# A nanobody against a DUF1934 domain-containing protein: side chains at the modelled interface

The target was a DUF1934 domain-containing protein from Oscillospiraceae, and the sequence used may be only one domain of it.

Target sequence: MDVMIDMTSVQIVNEDRTVTELVTEGVYRMEGDTVHISYEDSEATGFEGSVTEVEVQGERLASIRRSGTATSNLVIETNKKHYCHYAMPFGEMVIGVYTHAIRNRLTPEGGELFLRYTIDMNGSYLSDNEIRLSVRKA

The binder was a nanobody of 118 residues, numbered here sequentially along the chain rather than by an antibody scheme.

Starting nanobody sequence: QVQLVESGGGLVRPGGSLRLSCAASGSISRFFSMGWYRQAPGKQRELVARIFPGDIPVYADSVKGRFTISRDNAKNAVYLQMNSLKPEDTAVYYCNAQIHLVLGIQYWGQGTQVTVSS

A model of the two together, with the target as the first chain:
């Protein structure tokens, strides 16, 4: 299903809040309890030539994967920490992702997803993050 | 819209030093990361160094121990101190800012030429 995706992120770094929004077209499907969302990265994201894929299973597990010119796989699992490789043109960095919450209101027709997580690098705090993703028919 | 302007490039002999500066038109304290890339003639653009929150740096293997990245949030600037320069470091050096890890949203400067030659 062709959709419009509105992603709003709140990033907190040492009390500094940054609100970032991305609106893009994408593809949406639900298979059983798993939601699949994909969009092509553009000049606006800075990762042109890549595809970003979001997968969500209930309120337990999600992933945000990018492939193509940039490669990463963030694993987002409620109340758990994962170590994820974030690829850069030279050497990967390993980031820790601790997920505080997944709120899933996605249906076969679209809806909303909320993610809240904390990122570190080698145990050093980087940021607190909230992502709200809204999906509607194109 | 963020604008990035590099300066500090030039001609230097092998073993010399240069300091590159990248001035941003907005507050850099809100960016996820900033860094330096370089592109030599006939080669792909490559990462040199990036700086993350908490002033945590990452370097390409080819420059570790010789280059130091730093930032000054009050001046909205990022610096690259390049020591022990080699002919292989000859390139156009570009500043990059990335606003968000997941969403991306990147800005590039116009570049500054660094030439290391006898």
């Amino acid at each position: 299903m062709d959709v419009m995706i509105d992603m709003t992120s709140v990033q907190i770094v040492n009390e500094d809040r940054t609100v970032t929004e991305l609106v893009t077209e994408g593809v949406y499907r639900m298979e059983g309890d798993t939601v699949h969302i994909s969009y092509e990265d553009s000049e606006a994201t800075g990762f042109e030539g890549s595809v970003t894929e979001v997968e969500v299973q209930g309120e337990r597990l999600a992933s945000i994967r990018r492939s193509g010119t940039a490669t990463s796989n963030l694993v987002i699992e409620t109340n758990k920490k994962h170590y994820c490789h974030y690829a850069m043109p030279f050497g990967e960095m390993v980031i820790g992702v601790y997920t505080h919450a997944i709120r899933n209101r996605l249906t076969p027709e679209g809806g909303e997803l909320f993610l809240r997580y904390t990122i570190d690098m080698n145990g050093s705090y980087l940021s607190d993050n909230e992502i709200r993703l809204s999906v509607r028919k194109a | 819209q963020v604008q990035l302007v590099e300066s500090g490039g030039g001609l230097v002999r092998p073993g010399g030093s240069l300091r590159l500066s990248c001035a941003a038109s907005g507050s850099i304290s809100r960016f996820f990361s900033m860094g330096w890339y370089r592109q030599a003639p006939g080669k792909q653009r490559e990462l040199v160094a990036r700086i993350f929150p908490g002033d945590i740096p990452v370097y390409a293997d080819s420059v570790k121990g010789r280059f130091t990245i730093s930032r000054d949030n009050a001046k909205n600037a990022v610096y690259l101190q390049m020591n022990s320069l080699k002919p292989e470091d000859t390139a156009v050096y570009y500043c990059n800012a990335q606003i968000h890890l997941v969403l991306g949203i990147q800005y590039w400067g116009q570049g500054t030429q660094v030439t290391v030659s006898s």

The site lay mostly on the target's β-strands. It offered nonpolar side chains (M88, M93, M121, L126), polar ones (S9, Q11, T20) and an acidic one, D16, with loops at G46–F47 and P89–F90 along its edge. In the starting model, the binder's CDR1 and CDR2 covered the L126 and methionine region, while its CDR3 ran past S9, T20 and Y86 towards T45 and G46. Both the structures and the effects on binding described below were inferred by computation; none was observed in an experiment.

## CDR1 and CDR2 over L126 and the methionines

The first mutant carried two replacements, F32P in CDR1 and P53G in CDR2, and the outcome for predicted binding was a large decline. In the starting design, F32 and P53 both lay against the target's L126. P32 shifted to Q11, and G53 kept only a marginal contact with L126. The likely reason is lost nonpolar surface, since glycine has no side chain to cover a leucine. The starting design remained the running best.

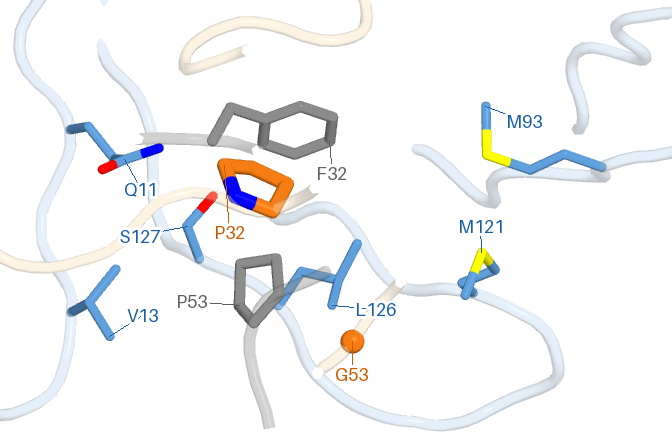
Close-up of F32P and P53G with target residues Q11, V13, M93, M121, L126 and S127; the old side chains are gray, the new ones orange and the target's residues blue. In every panel, a dashed line is a polar contact in that particular model; the text goes by what most predictions agree on, which may be fewer bonds.

Where F52V and P53I were made, both in CDR2, the binder's predicted affinity was essentially preserved. F52 had rested on the target's M88, M93 and M121, whereas V52 touched L126 instead. I53 held L126 and added V13, and the binder's R30 formed a salt bridge with D16. Both new side chains were nonpolar, which probably helped losses and gains to balance. The mutant was not carried forward.

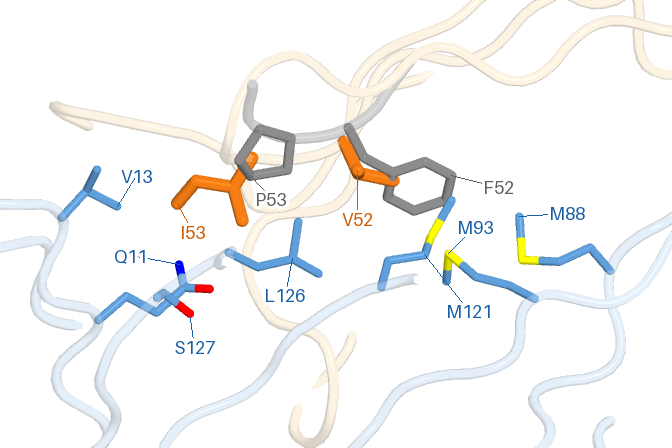
Close-up of F52V and P53I with target residues Q11, V13, M88, M93, M121, L126 and S127.

With F32R, F52G and the CDR3 replacement L101E in the binder, modelled affinity for the target fell sharply. The old side chains had covered L126 (F32), the three methionines (F52), and Y86 and I95 (L101). The model did not settle on a placement for the mutant, so its new contacts cannot be described. A plausible contributor was the negative charge of E101, poorly suited to a place where leucine had met nonpolar I95. The running best stood.

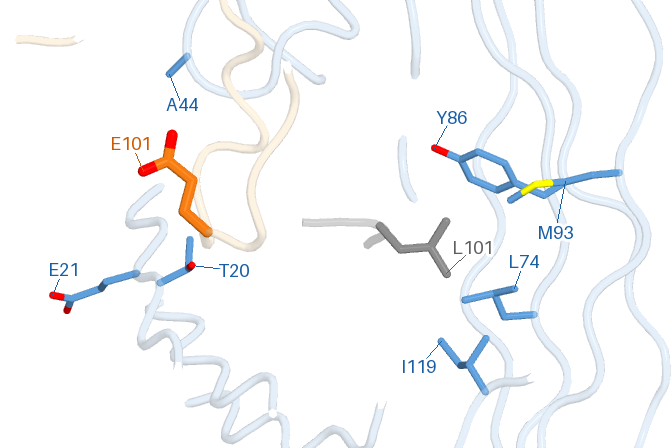
Close-up of L101E, laid onto the earlier design's pose, with target residues T20, E21, A44, L74, Y86, M93 and I119.

Another mutant combined S29F and F32Y in CDR1 with Q106E in CDR3, and the outcome for predicted binding was a large decline. S29 had only grazed D16, F32 had covered L126, and Q106 had sat against G46 in the target's loop. Here too the model gave no reliable placement, so the contacts do not explain the result, and the three replacements cannot be told apart. The starting design was retained.

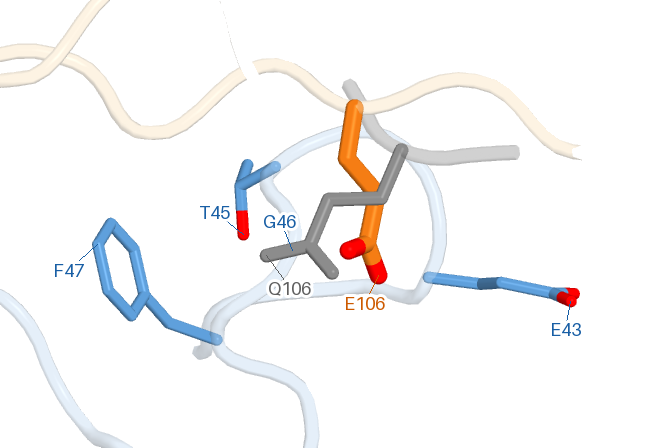
Close-up of Q106E with target residues E43, T45, G46 and F47.

Where S29D and F32L were made in CDR1, the binder's predicted affinity slipped. L32 lost F32's contact with L126 and only grazed I119, while D29 found no lasting partner. S29 had been close to the target's D16, so a second negative charge there was probably unhelpful. The running best was unchanged.

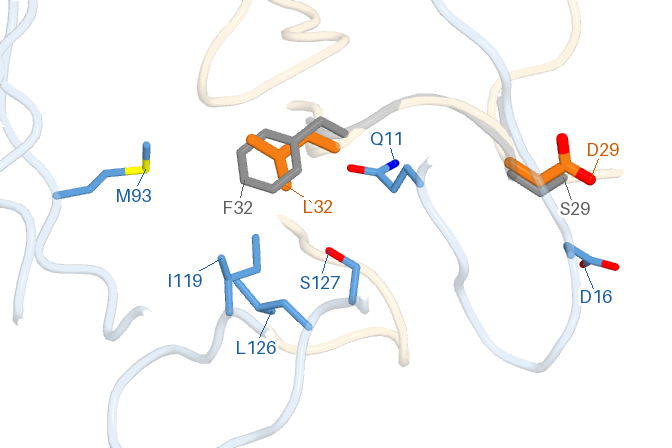
Close-up of S29D and F32L with target residues Q11, D16, M93, I119, L126 and S127.

## CDR2 and the tip of CDR3

With P53I and V58A in CDR2 and I105L in CDR3, predicted affinity for the target held at about the same level. I53 stayed on L126, and A58 touched F90 and M93, where V58 had made no steady contact. L105 kept I105's contact with T20 and its backbone pairing with T45, and also lay against T45. All three replacements exchanged one nonpolar side chain for another, which may be why so little changed. The mutant was not adopted.

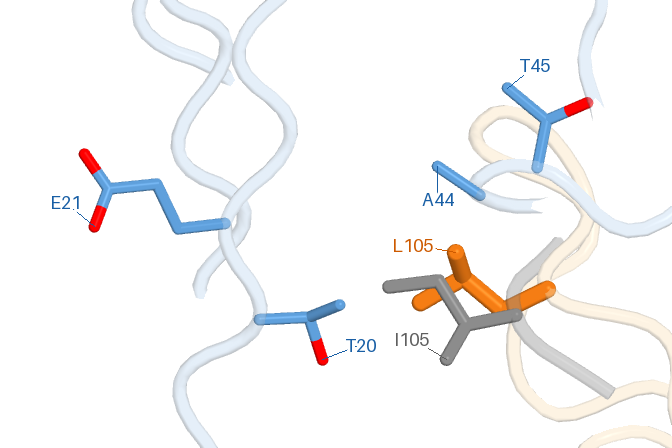
Close-up of I105L with target residues T20, E21, A44 and T45.

The next mutant paired F52L in CDR2 with L103H in CDR3, and the outcome for predicted binding was a decline. L52 kept M93 and gained F90 but lost M88 and M121. H103 kept M7 and S9, with a hydrogen bond to S9, but lost T20. Histidine's polarity may have suited the space beside M7 less well than leucine, although F52L could equally have contributed. The running best stood.

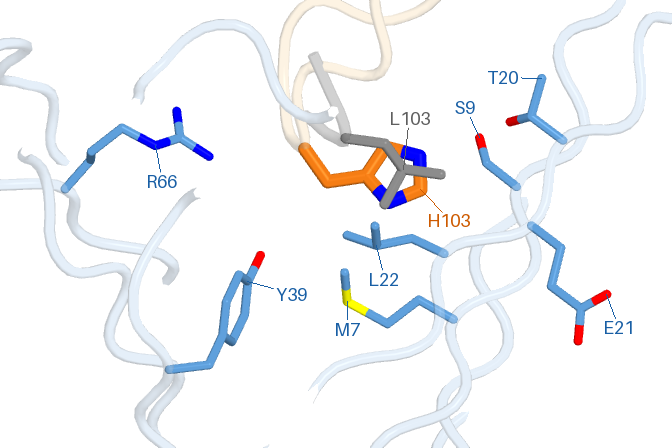
Close-up of L103H with target residues M7, S9, T20, E21, L22, Y39 and R66.

Where P53L and G54R were made, side by side in CDR2, the binder's predicted affinity climbed. P53 had touched only L126; L53 covered Q11, V13 and L126. G54 had made no steady contact, whereas R54 lay against Y125 and L126 and its side chain hydrogen-bonded to the backbone of Y125. R30 also formed a salt bridge with D16. The larger side chains probably added useful contact, though their shares cannot be separated. This mutant became the running best.

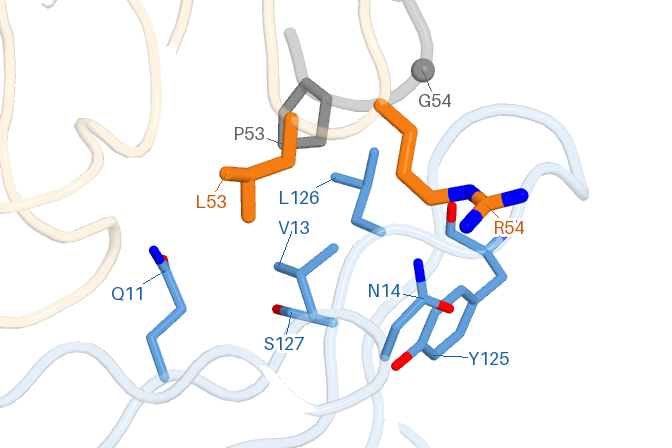
Close-up of P53L and G54R with target residues Q11, V13, N14, Y125, L126 and S127.

## From CDR1 to the S9 and T20 side of CDR3

With F32G in CDR1 and I99V in CDR3, predicted affinity for the target fell. G32 lost L126 and only brushed Q11, while V99 kept I99's contact with T20. Contacts elsewhere also thinned: F52 lost M88, L101 lost Y86 and L103 lost T20. Removing a whole aromatic side chain at position 32 is the likelier cause, but the pair was not tested apart. The running best was kept.

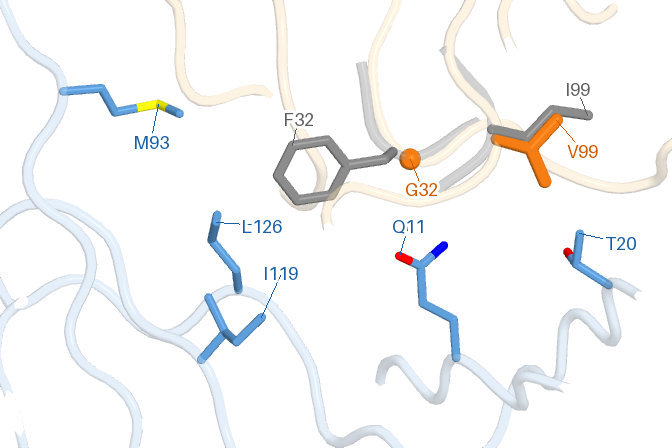
Close-up of F32G and I99V with target residues Q11, T20, M93, I119 and L126.

A mutant with two neighbouring CDR3 replacements, V102F and L103V, followed, and the outcome for predicted binding was a decline. V102 had sat against I64 and I131; F102 left both for L74, keeping its backbone hydrogen bond to R66. V103 held L22 and gained M7, but lost S9 and T20. Phenylalanine was perhaps too large for the space valine had filled. The mutant was set aside.

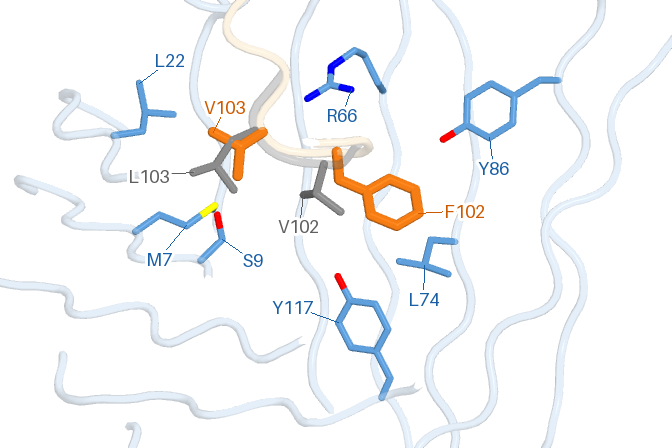
Close-up of V102F and L103V with target residues M7, S9, L22, R66, L74, Y86 and Y117.

Where R30H in CDR1 was combined with L103A and G104P in CDR3, the binder's predicted affinity dropped steeply. H30 still met D16, through a hydrogen bond in place of the salt bridge, and added V13. A103 reached only M7, losing S9, T20 and L22, while P104 settled against F47 and R66. Alanine was probably too small to replace leucine's contacts, though the three replacements remain entangled. The running best did not change.

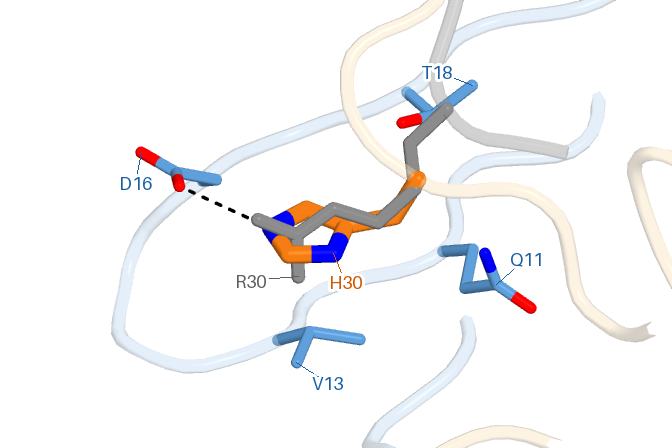
Close-up of R30H with target residues Q11, V13, D16 and T18.

## CDR2 beside N14 and Y125

With R54I and I56Y in CDR2, predicted affinity for the target fell. R54 had contacted Y125 and L126 and hydrogen-bonded to the backbone of Y125; I54 lost all of this and touched M121. Y56 exchanged M121 for M93 and a hydrogen bond to N122. Isoleucine's side chain cannot form hydrogen bonds, so the loss at position 54 probably mattered, but I56Y may have contributed. The running best stood.

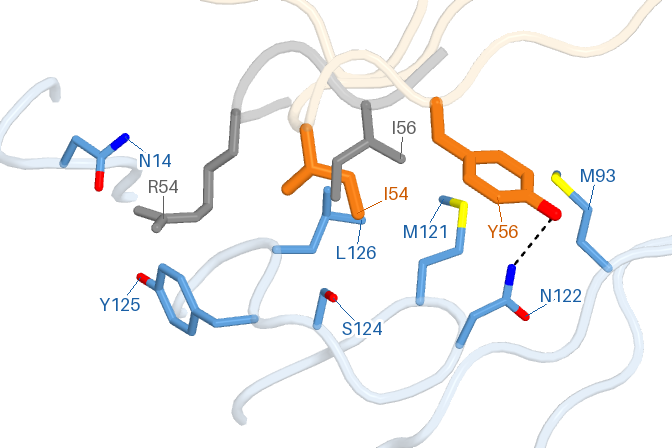
Close-up of R54I and I56Y with target residues N14, M93, M121, N122, S124, Y125 and L126.

A further mutant carried F32I in CDR1 and L53Y in CDR2, and the outcome for predicted binding was a large decline. I32 kept L126 and added Q11. Y53 held V13 and gained N14, but lost Q11 and L126. R30 also lost its salt bridge with D16, and that missing charge pair may have contributed; the local contacts alone hardly account for so large a drop. The running best was retained.

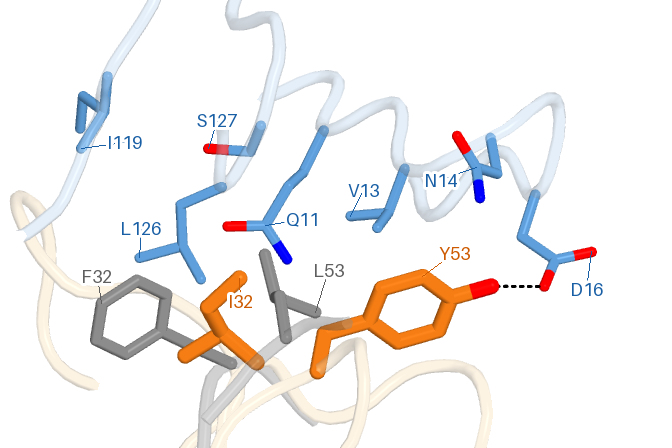
Close-up of F32I and L53Y with target residues Q11, V13, N14, D16, I119, L126 and S127.

Where F32Y and L53Q were made, the binder's predicted affinity slipped. Y32 kept L126 and gained Q11 and S127, including a hydrogen bond to S127. Q53 kept only V13 of the three residues L53 had covered. Glutamine's polar side chain was probably a poor substitute beside V13 and L126, yet the effect of Y32 was not isolated. The mutant was not carried forward.

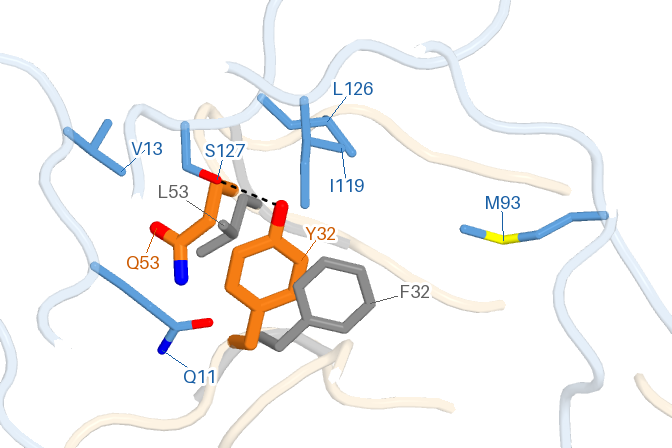
Close-up of F32Y and L53Q with target residues Q11, V13, M93, I119, L126 and S127.

## CDR3 from Y86 to the G46–F47 loop

With L101M and I105Y in CDR3, predicted affinity for the target rose. M101 stayed on Y86 and added I95, though its backbone hydrogen bond to Y86 was lost. I105 had offered only backbone pairing with T45; Y105 kept that pairing, lay against T20, A44 and T45, and hydrogen-bonded through its side chain to the backbone of E21. Tyrosine's combination of an aromatic ring and a polar hydroxyl probably suited this mixed surface. The mutant became the running best, with the credit shared between its replacements.

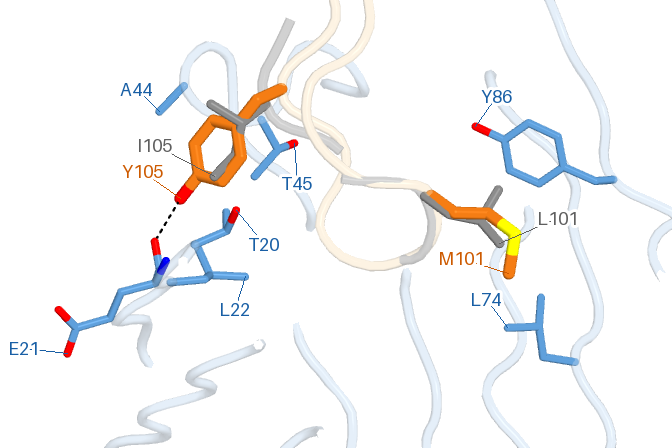
Close-up of L101M and I105Y with target residues T20, E21, L22, A44, T45, L74 and Y86.

A mutant with three CDR3 replacements, I99R, H100E and Q106F, was then modelled, and the outcome for predicted binding was an improvement. R99 made a fuller contact with T20 than I99 had. E100 reproduced H100's contacts with S9 and T20, including the hydrogen bond to S9. Q106 had touched P89; F106 covered G46, F47 and P89, although the backbone pairing of residue 106 with T45 was lost. The aromatic ring probably suited F47 and P89, but no single replacement can be credited. This mutant became the running best.

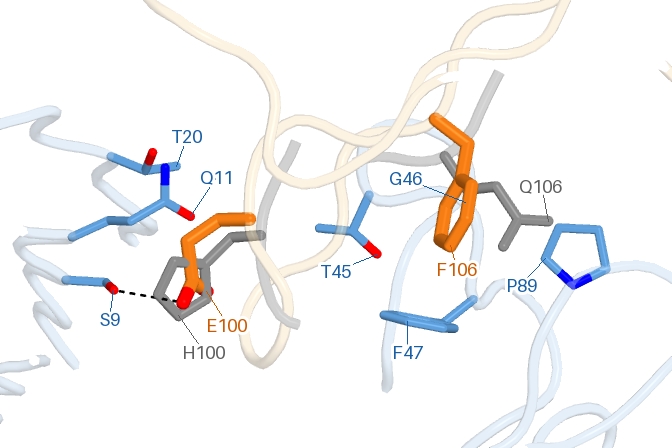
Close-up of H100E and Q106F with target residues S9, Q11, T20, T45, G46, F47 and P89.

Where R30F in CDR1 was combined with Y105G and F106Y in CDR3, the binder's predicted affinity slipped. F30 lost the salt bridge with D16 but kept V13, gained T18 and made backbone hydrogen bonds to Q11 and T18. G105 kept only the backbone pairing with T45, while Y106 retained all of F106's contacts. The missing tyrosine side chain at position 105 is a likely cause, with R30F a possible contributor. The running best stood.

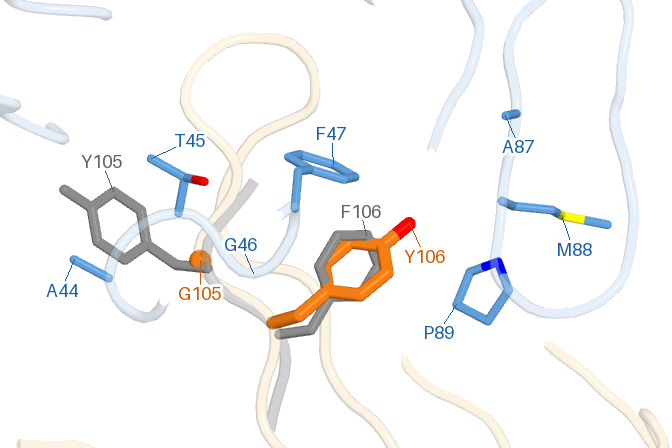
Close-up of Y105G and F106Y with target residues A44, T45, G46, F47, A87, M88 and P89.

## The whole interface and what the target wants

The overall best was therefore the mutant that added I99R, H100E and Q106F to the earlier P53L, G54R, L101M and I105Y. Its predicted binding was far better than that of the starting design.

Final nanobody sequence: QVQLVESGGGLVRPGGSLRLSCAASGSISRFFSMGWYRQAPGKQRELVARIFLRDIPVYADSVKGRFTISRDNAKNAVYLQMNSLKPEDTAVYYCNAQREMVLGYFYWGQGTQVTVSS

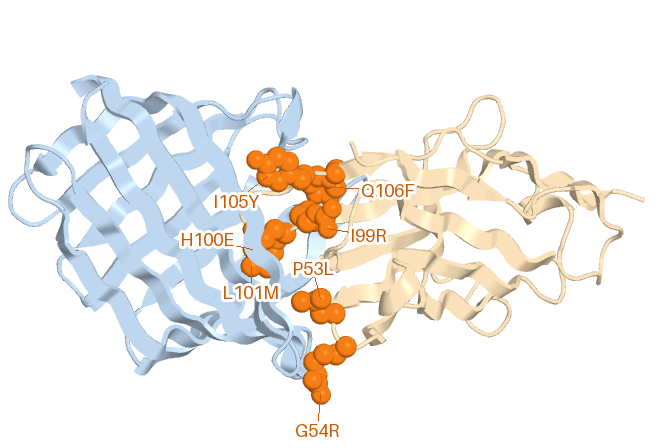
The whole final complex, with the target pale blue, the binder pale orange and the side chains that differ from the start shown as orange spheres.

For the L126 side of this target, the predictions favoured phenylalanine at binder position 32. Proline, arginine, tyrosine, leucine, glycine and isoleucine all appeared in weaker mutants, though always beside other replacements. At position 53 they favoured a nonpolar side chain: leucine came with a gain and isoleucine was neutral, whereas glycine, tyrosine and glutamine accompanied losses. F52 was best kept large and nonpolar over the methionines. Valine was tolerated in one pairing, but glycine and leucine occurred in declines.

Around the polar rim, the predictions favoured arginine at position 54, reaching Y125, and arginine at position 30, paired with D16. Histidine or phenylalanine at position 30 came with losses, again in combination.

Along CDR3, the favoured pattern was methionine or leucine at position 101, valine at 102 and leucine at 103. Glutamate at 101 and smaller or more polar side chains at 103 are best avoided. Tyrosine at 105 appeared to suit the surface around T20, E21 and T45, and an aromatic side chain at 106 the loop at G46–F47 and P89. R99 and E100 belonged to the best design, but their separate value remains unknown.

In short, the modelled target called for nonpolar bulk over L126 and the methionines, positive charge near D16, and a CDR3 able to meet both greasy and polar neighbours. The main things to avoid were lost side-chain bulk and negative charge placed against nonpolar residues or near D16.